# Tuning a minibinder against RamA

The target is RamA, a DNA-binding transcriptional regulator from Enterobacterales.

Target sequence: MDIKKIRKEKINRLVVYEIMQWIDEHLEGPLKVEDVSAKAGYSKWHFQRMFKEVAGISLGRYIKLEKLRRACFLLENTDIPVIEVGFMLGFTSQQVFTRAMRTEMHHTPGAVRRNKPVMKKSSAIKSDES

Starting binder: NEAELRKLGTEFFRYLRENNPEKVIEALREVLKRVETERERDVMLETLRMASRRFSKDPEAYKEIKEIEYKLILMSQ

In silico complex, binder last:
Amino acid sequence: MDIKKIRKEKINRLVVYEIMQWIDEHLEGPLKVEDVSAKAGYSKWHFQRMFKEVAGISLGRYIKLEKLRRACFLLENTDIPVIEVGFMLGFTSQQVFTRAMRTEMHHTPGAVRRNKPVMKKSSAIKSDES
Amino acid sequence: NEAELRKLGTEFFRYLRENNPEKVIEALREVLKRVETERERDVMLETLRMASRRFSKDPEAYKEIKEIEYKLILMSQ
């Protein structure tokens, strides 16, 4: 077994996990792949490859999913308006935000606000957006 | 009670976004007075962890946030 390869893989995991925590702390506003790569101290291409090897998904997709998870938390637990939630997380419009939520979280922002989908998966969510 | 917790949650996130630890801590203390259910305590614990991370380089704020977290944990025994 190649000790040098094992040590490199361990270092890569530590870097990616540290960056995952940094991403969680900076989800508000635009958070681009370039910003994350610069924070990690790697070229954009190198870090994206490293991230995917460790995390199993692309950096861009990871950021999108984490933003949408934060959106669900905000919608469930605060009175912040849907449009403001989308804006806080860097979405360009409520329509773009709603589509992303429906695609990735399988629920509209309105449905999540009513607090049904997070506690219990629902296959039939009716939009009651306000 | 639920309406008050949602209002305080709204204030917490707005003050967190403003990077204002004094107001964040004030909101957390008000939430602590009002949490009643396990779900409410779980949600509060998550907000406490968010605040701890945001103010990790502010020793006074971090200490106060951790003290609130310890009080919350003791309430759940």

Every structure and binding effect here is inferred by computation, and none has been observed experimentally.

Candidate 1. We begin with F13L and R53K in the binder. F13, on helix 1, rests against the target's F73, L74 and T78, while R53, on helix 3, forms a salt bridge with target D24 and touches E25. The predicted binding verdict: much worse. The model cannot place this variant reliably. Leucine may underfill the hydrophobic patch, or lysine may bridge less well, so we keep the start as our working design.

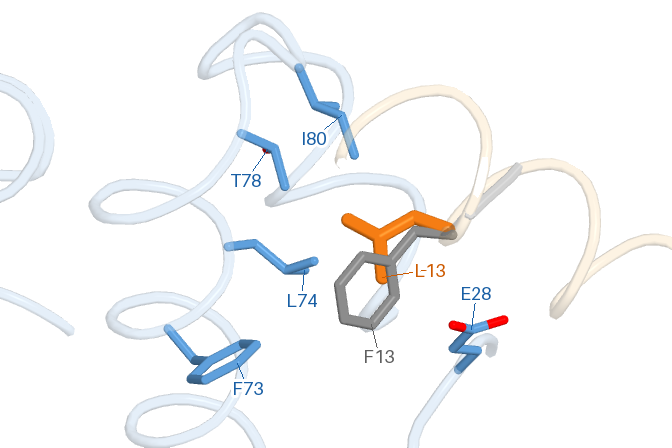
F13L overlaid on the earlier pose near target F73, L74 and T78, with the old side chain gray, the new one orange and target residues blue. In every panel, a dashed line is a polar contact in that particular model; a bond that most other predictions lack is treated as absent in the text.

Candidate 2. Next come R6Y and R54E. The binder's R6, on helix 1, hydrogen-bonds to the backbone of target E76 and T78 and pairs with D79; R54 only grazes the target's E25 and E28. With both mutations present, the binder's hold is expected to loosen sharply. No dependable pose emerges. Plausibly, tyrosine cannot reproduce arginine's network, and the new glutamate is repelled by its acidic neighbors.

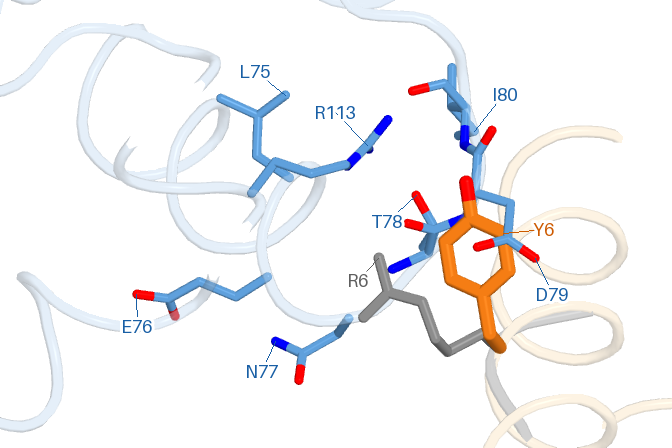
R6Y overlaid on the earlier pose near target E76, T78 and D79.

Candidate 3. Now we combine G9S, F13G, R14Y and M50L. On the target, G9 brushes N77 and T78, F13 covers the hydrophobic patch, R14 pairs with E84, and M50 lies against R70 and F73. Per the model, this set probably impairs recognition severely. The binding geometry becomes uncertain. I suspect F13G, which removes a whole ring and can destabilize a helix, but it is only one of four changes.

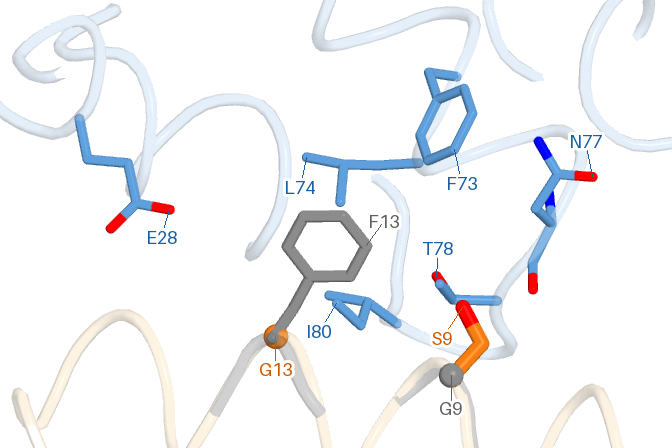
F13G and G9S overlaid on the earlier pose near target F73, L74, N77 and T78.

Candidate 4. R14K and R17K replace two helix 1 arginines, which meet the target's E84 and M88 respectively. These mutations likely make a far looser binder than the working design. The pose shifts: K14 finds no steady partner, K17 just skims target E28, and binder R6 stops resting on T78. Charge is unchanged, so side-chain shape and hydrogen bonding seem to matter here.

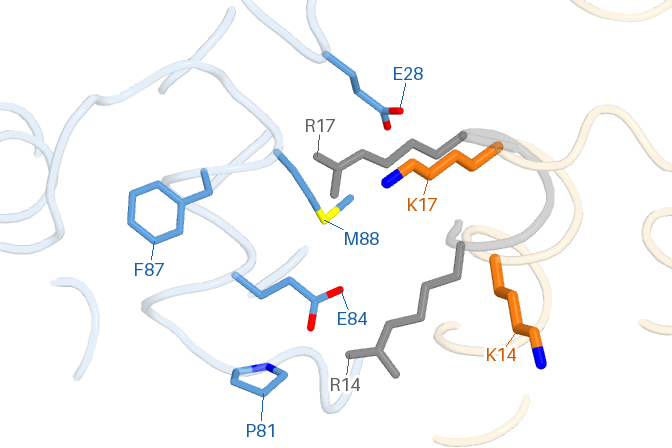
R17K and R14K near target E28, E84 and M88.

Candidate 5. Consider A3G, R6K, R17T and R39P. A3 has no steady contact, R6 grips the target's loop around D79, and R17 and R39 touch its M88 and M119. This variant's affinity probably sinks below the working design's. K6 retains only contact with target T78, T17 hardly reaches the target, and G3 and P39 engage nothing. Binder R54 gains a salt bridge to target E28, apparently too little compensation.

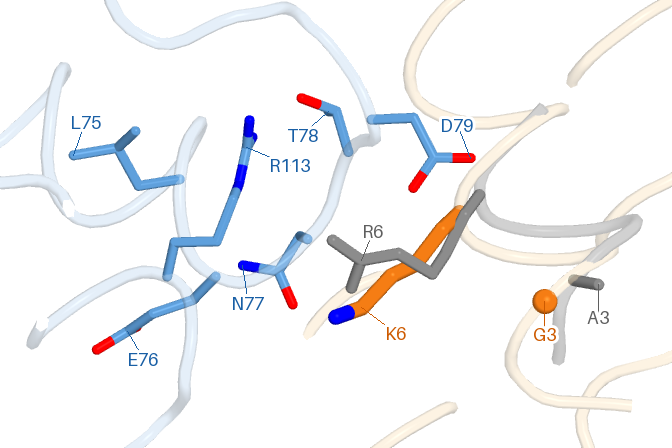
R6K and A3G near target E76, T78 and D79.

Candidate 6. Here we have R34Y, R39Y, R53A and R54K. R34, on helix 2, has no regular partner; R39 touches target M119, and R53 and R54 face the target's acidic D24, E25 and E28. The computed verdict on binding: much worse. The complex is too uncertain to read. Losing R53's salt bridge is a reasonable explanation, though nothing isolates it.

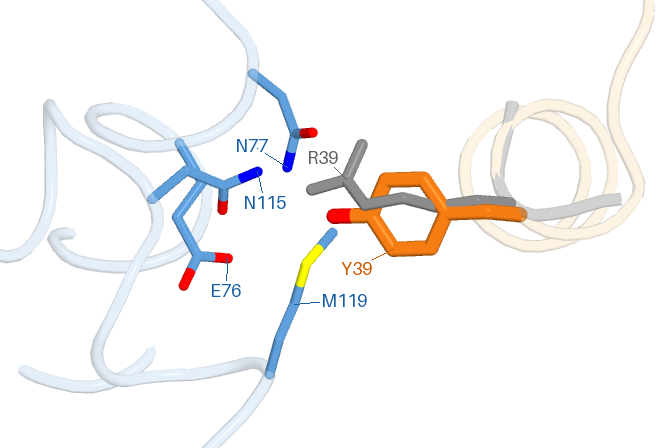
R39Y overlaid on the earlier pose near target N115 and M119.

Candidate 7. R6E and R39K alter the arginines that meet the target's D79 loop and M119. Given this pair, the predicted grip slackens greatly. The model settles on no trustworthy arrangement. Glutamate might have suited the nearby target R113, but it would repel D79 and cannot donate hydrogen bonds to backbone carbonyls.

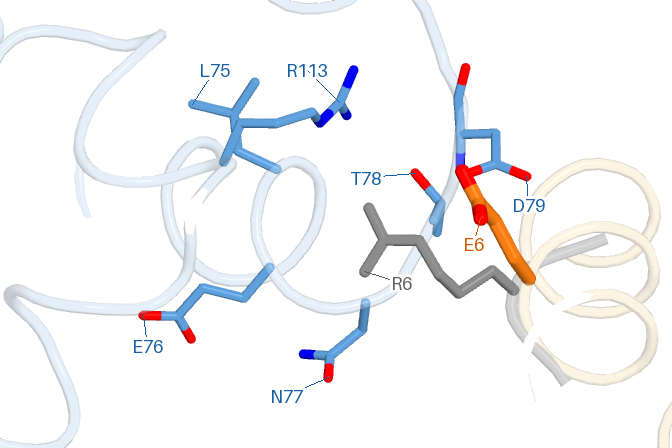
R6E overlaid on the earlier pose near target T78, D79 and R113.

Candidate 8. We turn to E11Q, R14Y, T47L and S56K. E11 and the loop residue S56 lack steady contacts, R14 pairs with target E84, and T47, on helix 3, touches target F73. According to the model, these probably enhance recognition. Y14 lies against E84 and hydrogen-bonds to it, L47 meets F73, and K56 forms a salt bridge with target E25; Q11 stays unengaged. Binder R49 also pairs with target D24, despite nearby R69 and R70, while binder T10 loses contact with I80. A greasier neighbor for F73 and added charge pairing may both help. All four mutations enter the working design.

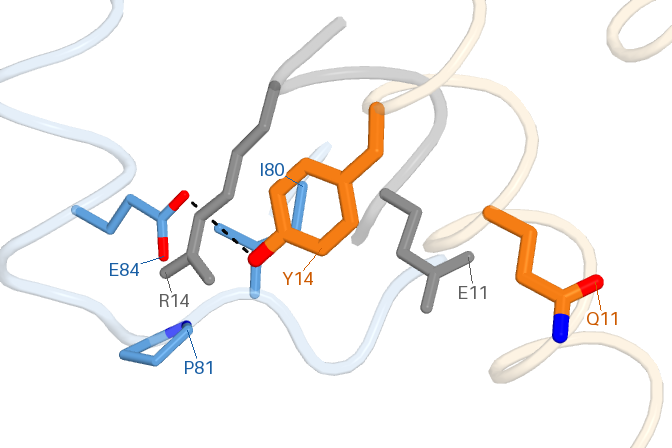
R14Y and E11Q near target I80, P81 and E84.

Candidate 9. G9N and M50L change the glycine that brushes target N77 and T78 and the methionine against target R70 and F73. Together they likely make a tighter binder than the working design. N9 hydrogen-bonds to N77's backbone, binder R6 now also rests on N77, and L50 keeps R70 but gives up F73. The gain may come from a firmer hold around N77, and we carry both forward. Notice that R14Y and M50L were both in candidate 3: a set's result does not describe each member.

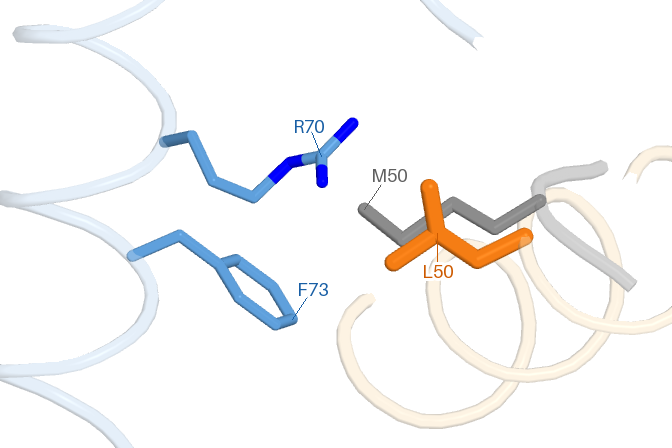
M50L near target R70 and F73.

Candidate 10. Next are E2V, R6L, T37V and R54N. E2 and T37 have no steady partners, R6 holds the target's D79 loop, and R54 by now pairs with target E28. The variant's affinity probably falls far below the working design's. Its placement is unreliable, perhaps because neither leucine nor asparagine can maintain those salt bridges.

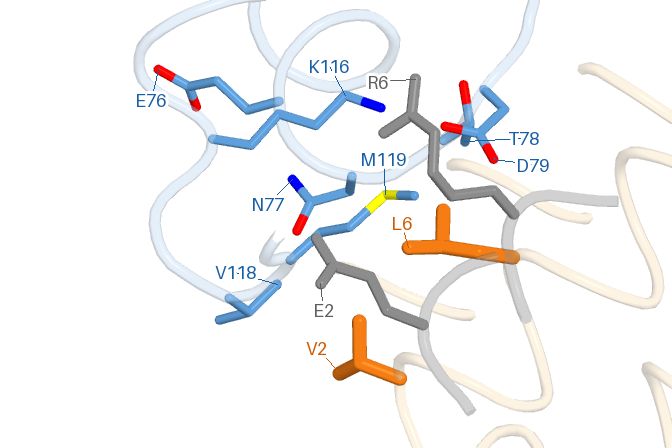
R6L and E2V near target E76, N77, T78 and D79.

Candidate 11. T37H changes a loop residue without steady contacts, and V43Y changes a helix 3 valine nestled against target F73 and N77. The predicted verdict: binding is greatly weakened. No convincing complex appears. Tyrosine may be too bulky for the valine's space, although T37H could contribute.

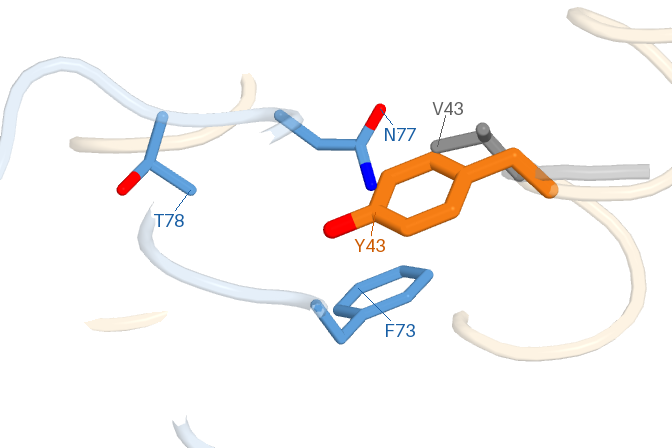
V43Y overlaid on the earlier pose near target F73 and N77.

Candidate 12. Take Y14I, R17Y, E38W and R39Q. Y14 and R17 now both engage target E84, with R17 also touching M88; E38 and R39 are currently unengaged. With these in place, the hold is expected to loosen. Y17 lies against target E28 and M88, the other three find no steady contact, and binder R6 slips off N77. Leaving E84 without either partner is the likely cost.

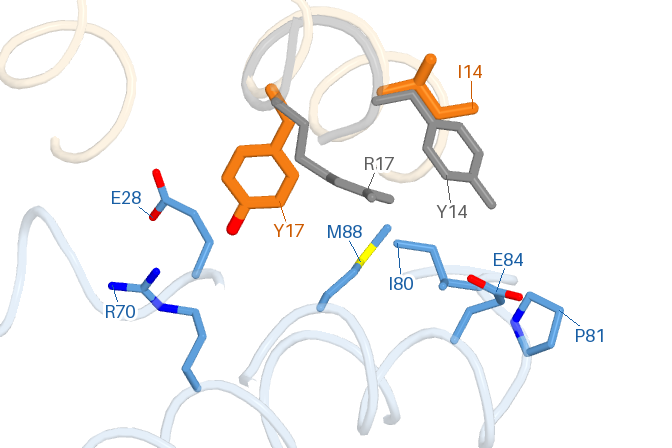
R17Y and Y14I near target E28, E84 and M88.

Candidate 13. N9Y replaces the asparagine bonded to target N77's backbone, and E36T changes a loop residue with no steady contact. Per the model, recognition probably stays about the same. Y9 leans on N77, binder Y14 gains contact with target I80, and T36 remains free. Packing may offset the lost hydrogen bond. The working design stays as it is.

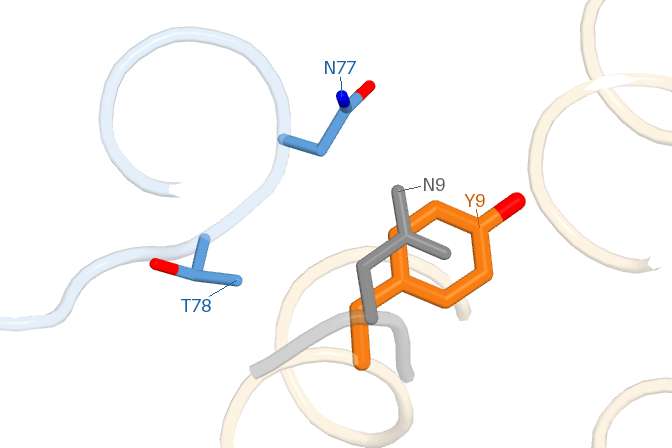
N9Y near target N77 and T78.

Candidate 14. Now we try R17W and R39M. R17 meets the target's E84 and M88, while R39 has no lasting partner. The pair likely makes a much looser binder, and the model cannot say where it sits. Tryptophan could suit a methionine neighbor, but it gives up the salt bridge to E84 and may crowd the site.

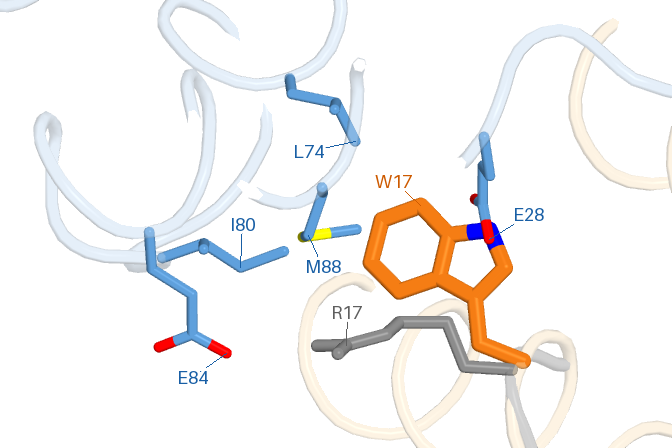
R17W overlaid on the earlier pose near target E28, E84 and M88.

Candidate 15. R17H and V43K alter the binder's contacts with target E84 and M88, and with F73 and N77. This variant's affinity probably drops well beneath the working design's. The pose is again doubtful. Histidine is shorter than arginine and mostly neutral, while lysine brings charge next to an aromatic surface; either could be responsible.

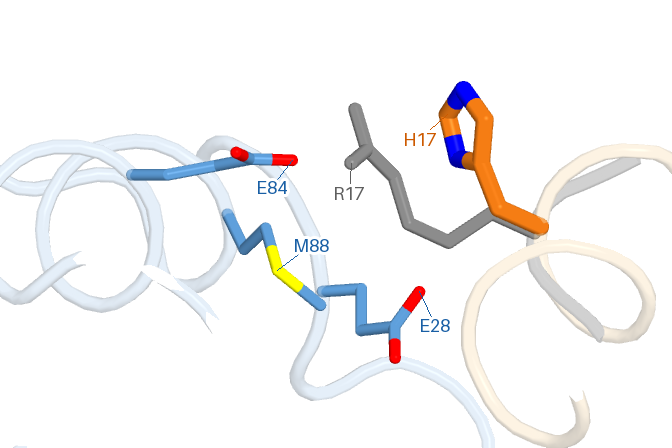
R17H overlaid on the earlier pose near target E28, E84 and M88.

Candidate 16. R6H and F13M change the residues on the target's D79 loop and its F73, L74 and T78 patch. The computed binding verdict: worse. H6 touches only target N77, and M13 moves to L74 and I80. Binder R17 gains a salt bridge to target E28, but binder L50 leaves R70. Losing both the loop's hydrogen bonds and the ring against F73 probably outweighs the new contacts.

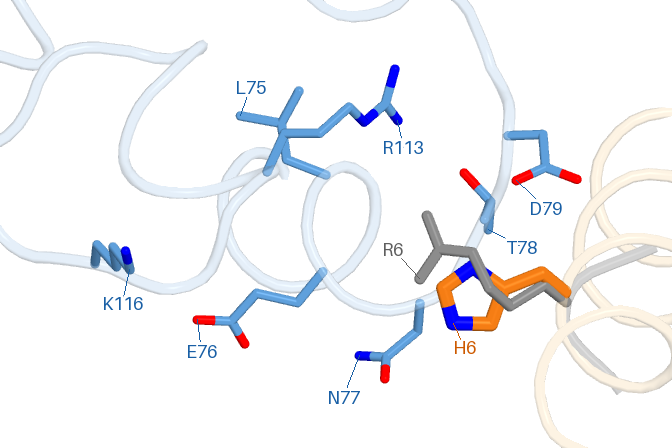
R6H near target N77, T78 and D79.

Candidate 17. We combine T10S, E40R, R49F and L50A. T10 hydrogen-bonds to target D79's backbone, E40 has no steady contact, R49 pairs with target D24, and L50 rests on target R70. With these mutations, the modelled hold weakens drastically. S10 preserves its bond, but R40, F49 and A50 engage nothing, and binder R53 also loses D24. That points toward helix 3 as the source of the loss.

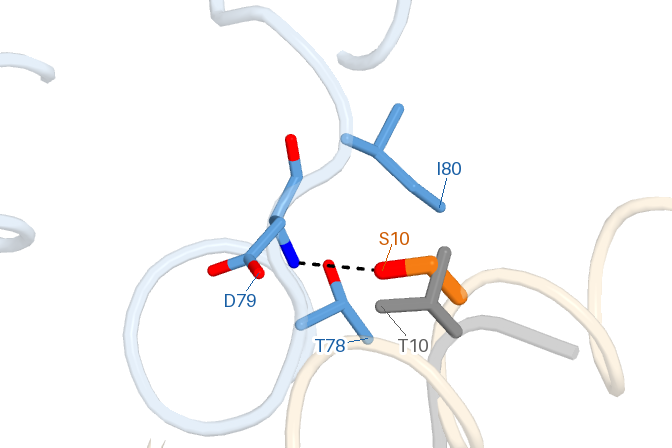
T10S near target T78, D79 and I80.

Candidate 18. E2L changes an unengaged helix 1 residue, and N9Q lengthens the side chain bonded to target N77. The model suggests that they probably impair recognition. Yet Q9 keeps the backbone hydrogen bond and L2 has no steady partner, so the contacts do not explain this result.

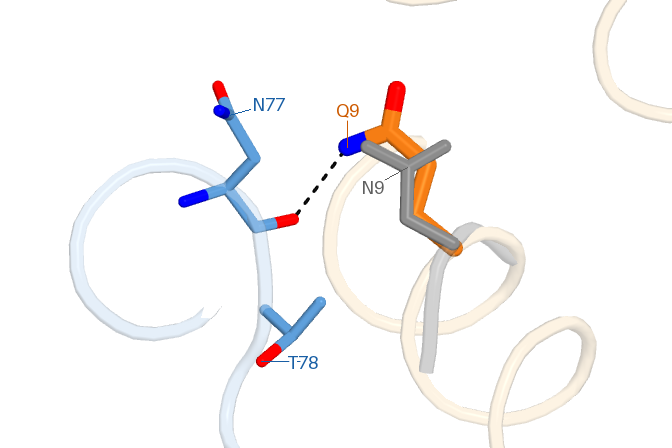
N9Q near target N77 and T78.

Candidate 19. N9R and V43A change two binder residues touching target N77, with V43 also against F73. They likely make a far looser binder than the working design. No reliable pose is found. Alanine may leave a gap beside F73, or arginine's charge may be unwelcome at position 9.

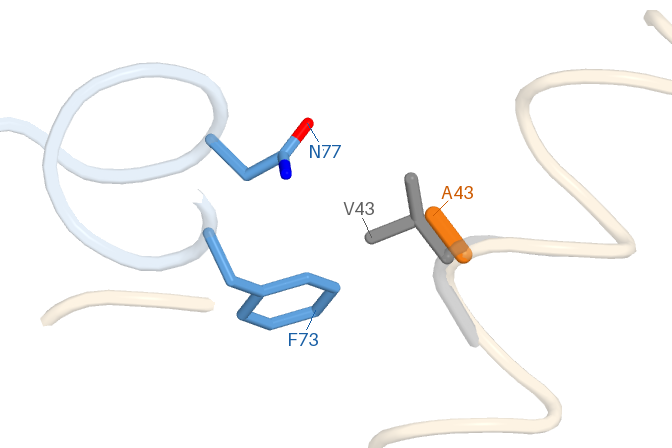
V43A overlaid on the earlier pose near target F73 and N77.

The best design is therefore candidate 9, carrying G9N, E11Q, R14Y, T47L, M50L and S56K. It is predicted to bind far better than the start, with a confidently modelled interface.

Final binder: NEAELRKLNTQFFYYLRENNPEKVIEALREVLKRVETERERDVMLELLRLASRRFKKDPEAYKEIKEIEYKLILMSQ

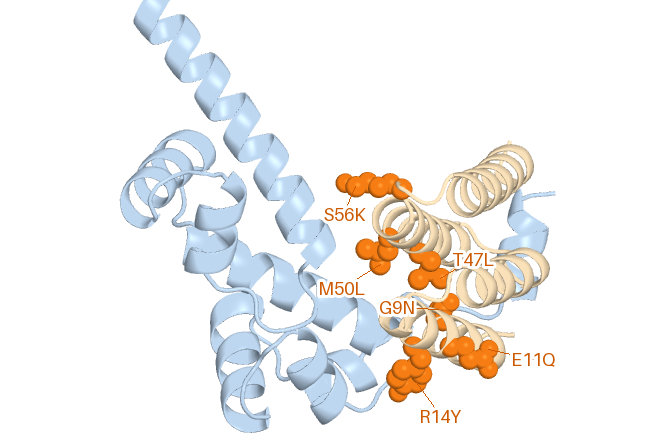
The final complex, with the target pale blue, the binder pale orange and side chains that differ from the start as orange spheres.

So what does RamA want? Since mutations always came in groups, individual preferences remain inferences. The predictions favor a hydrophobic center around target F73, supplied by the binder's aromatic F13, compact V43 and L47, with E46 alongside and L50 against target R70.

Along helix 1, they favor arginine at 6 for target D79 and the neighboring backbone, and a small hydroxyl side chain at 10. Position 9 accommodates asparagine or tyrosine against target N77, while Y14 and R17 share target E84. On helix 3 and the following loop, they favor positive charges, with R49, R53, R54 and K56 facing the target's D24, E25 and E28.

The predictions argue against replacing R6, F13 or R17, changing the size of V43, stripping charge from opposite that acidic patch, or assuming that lysine can stand in for arginine.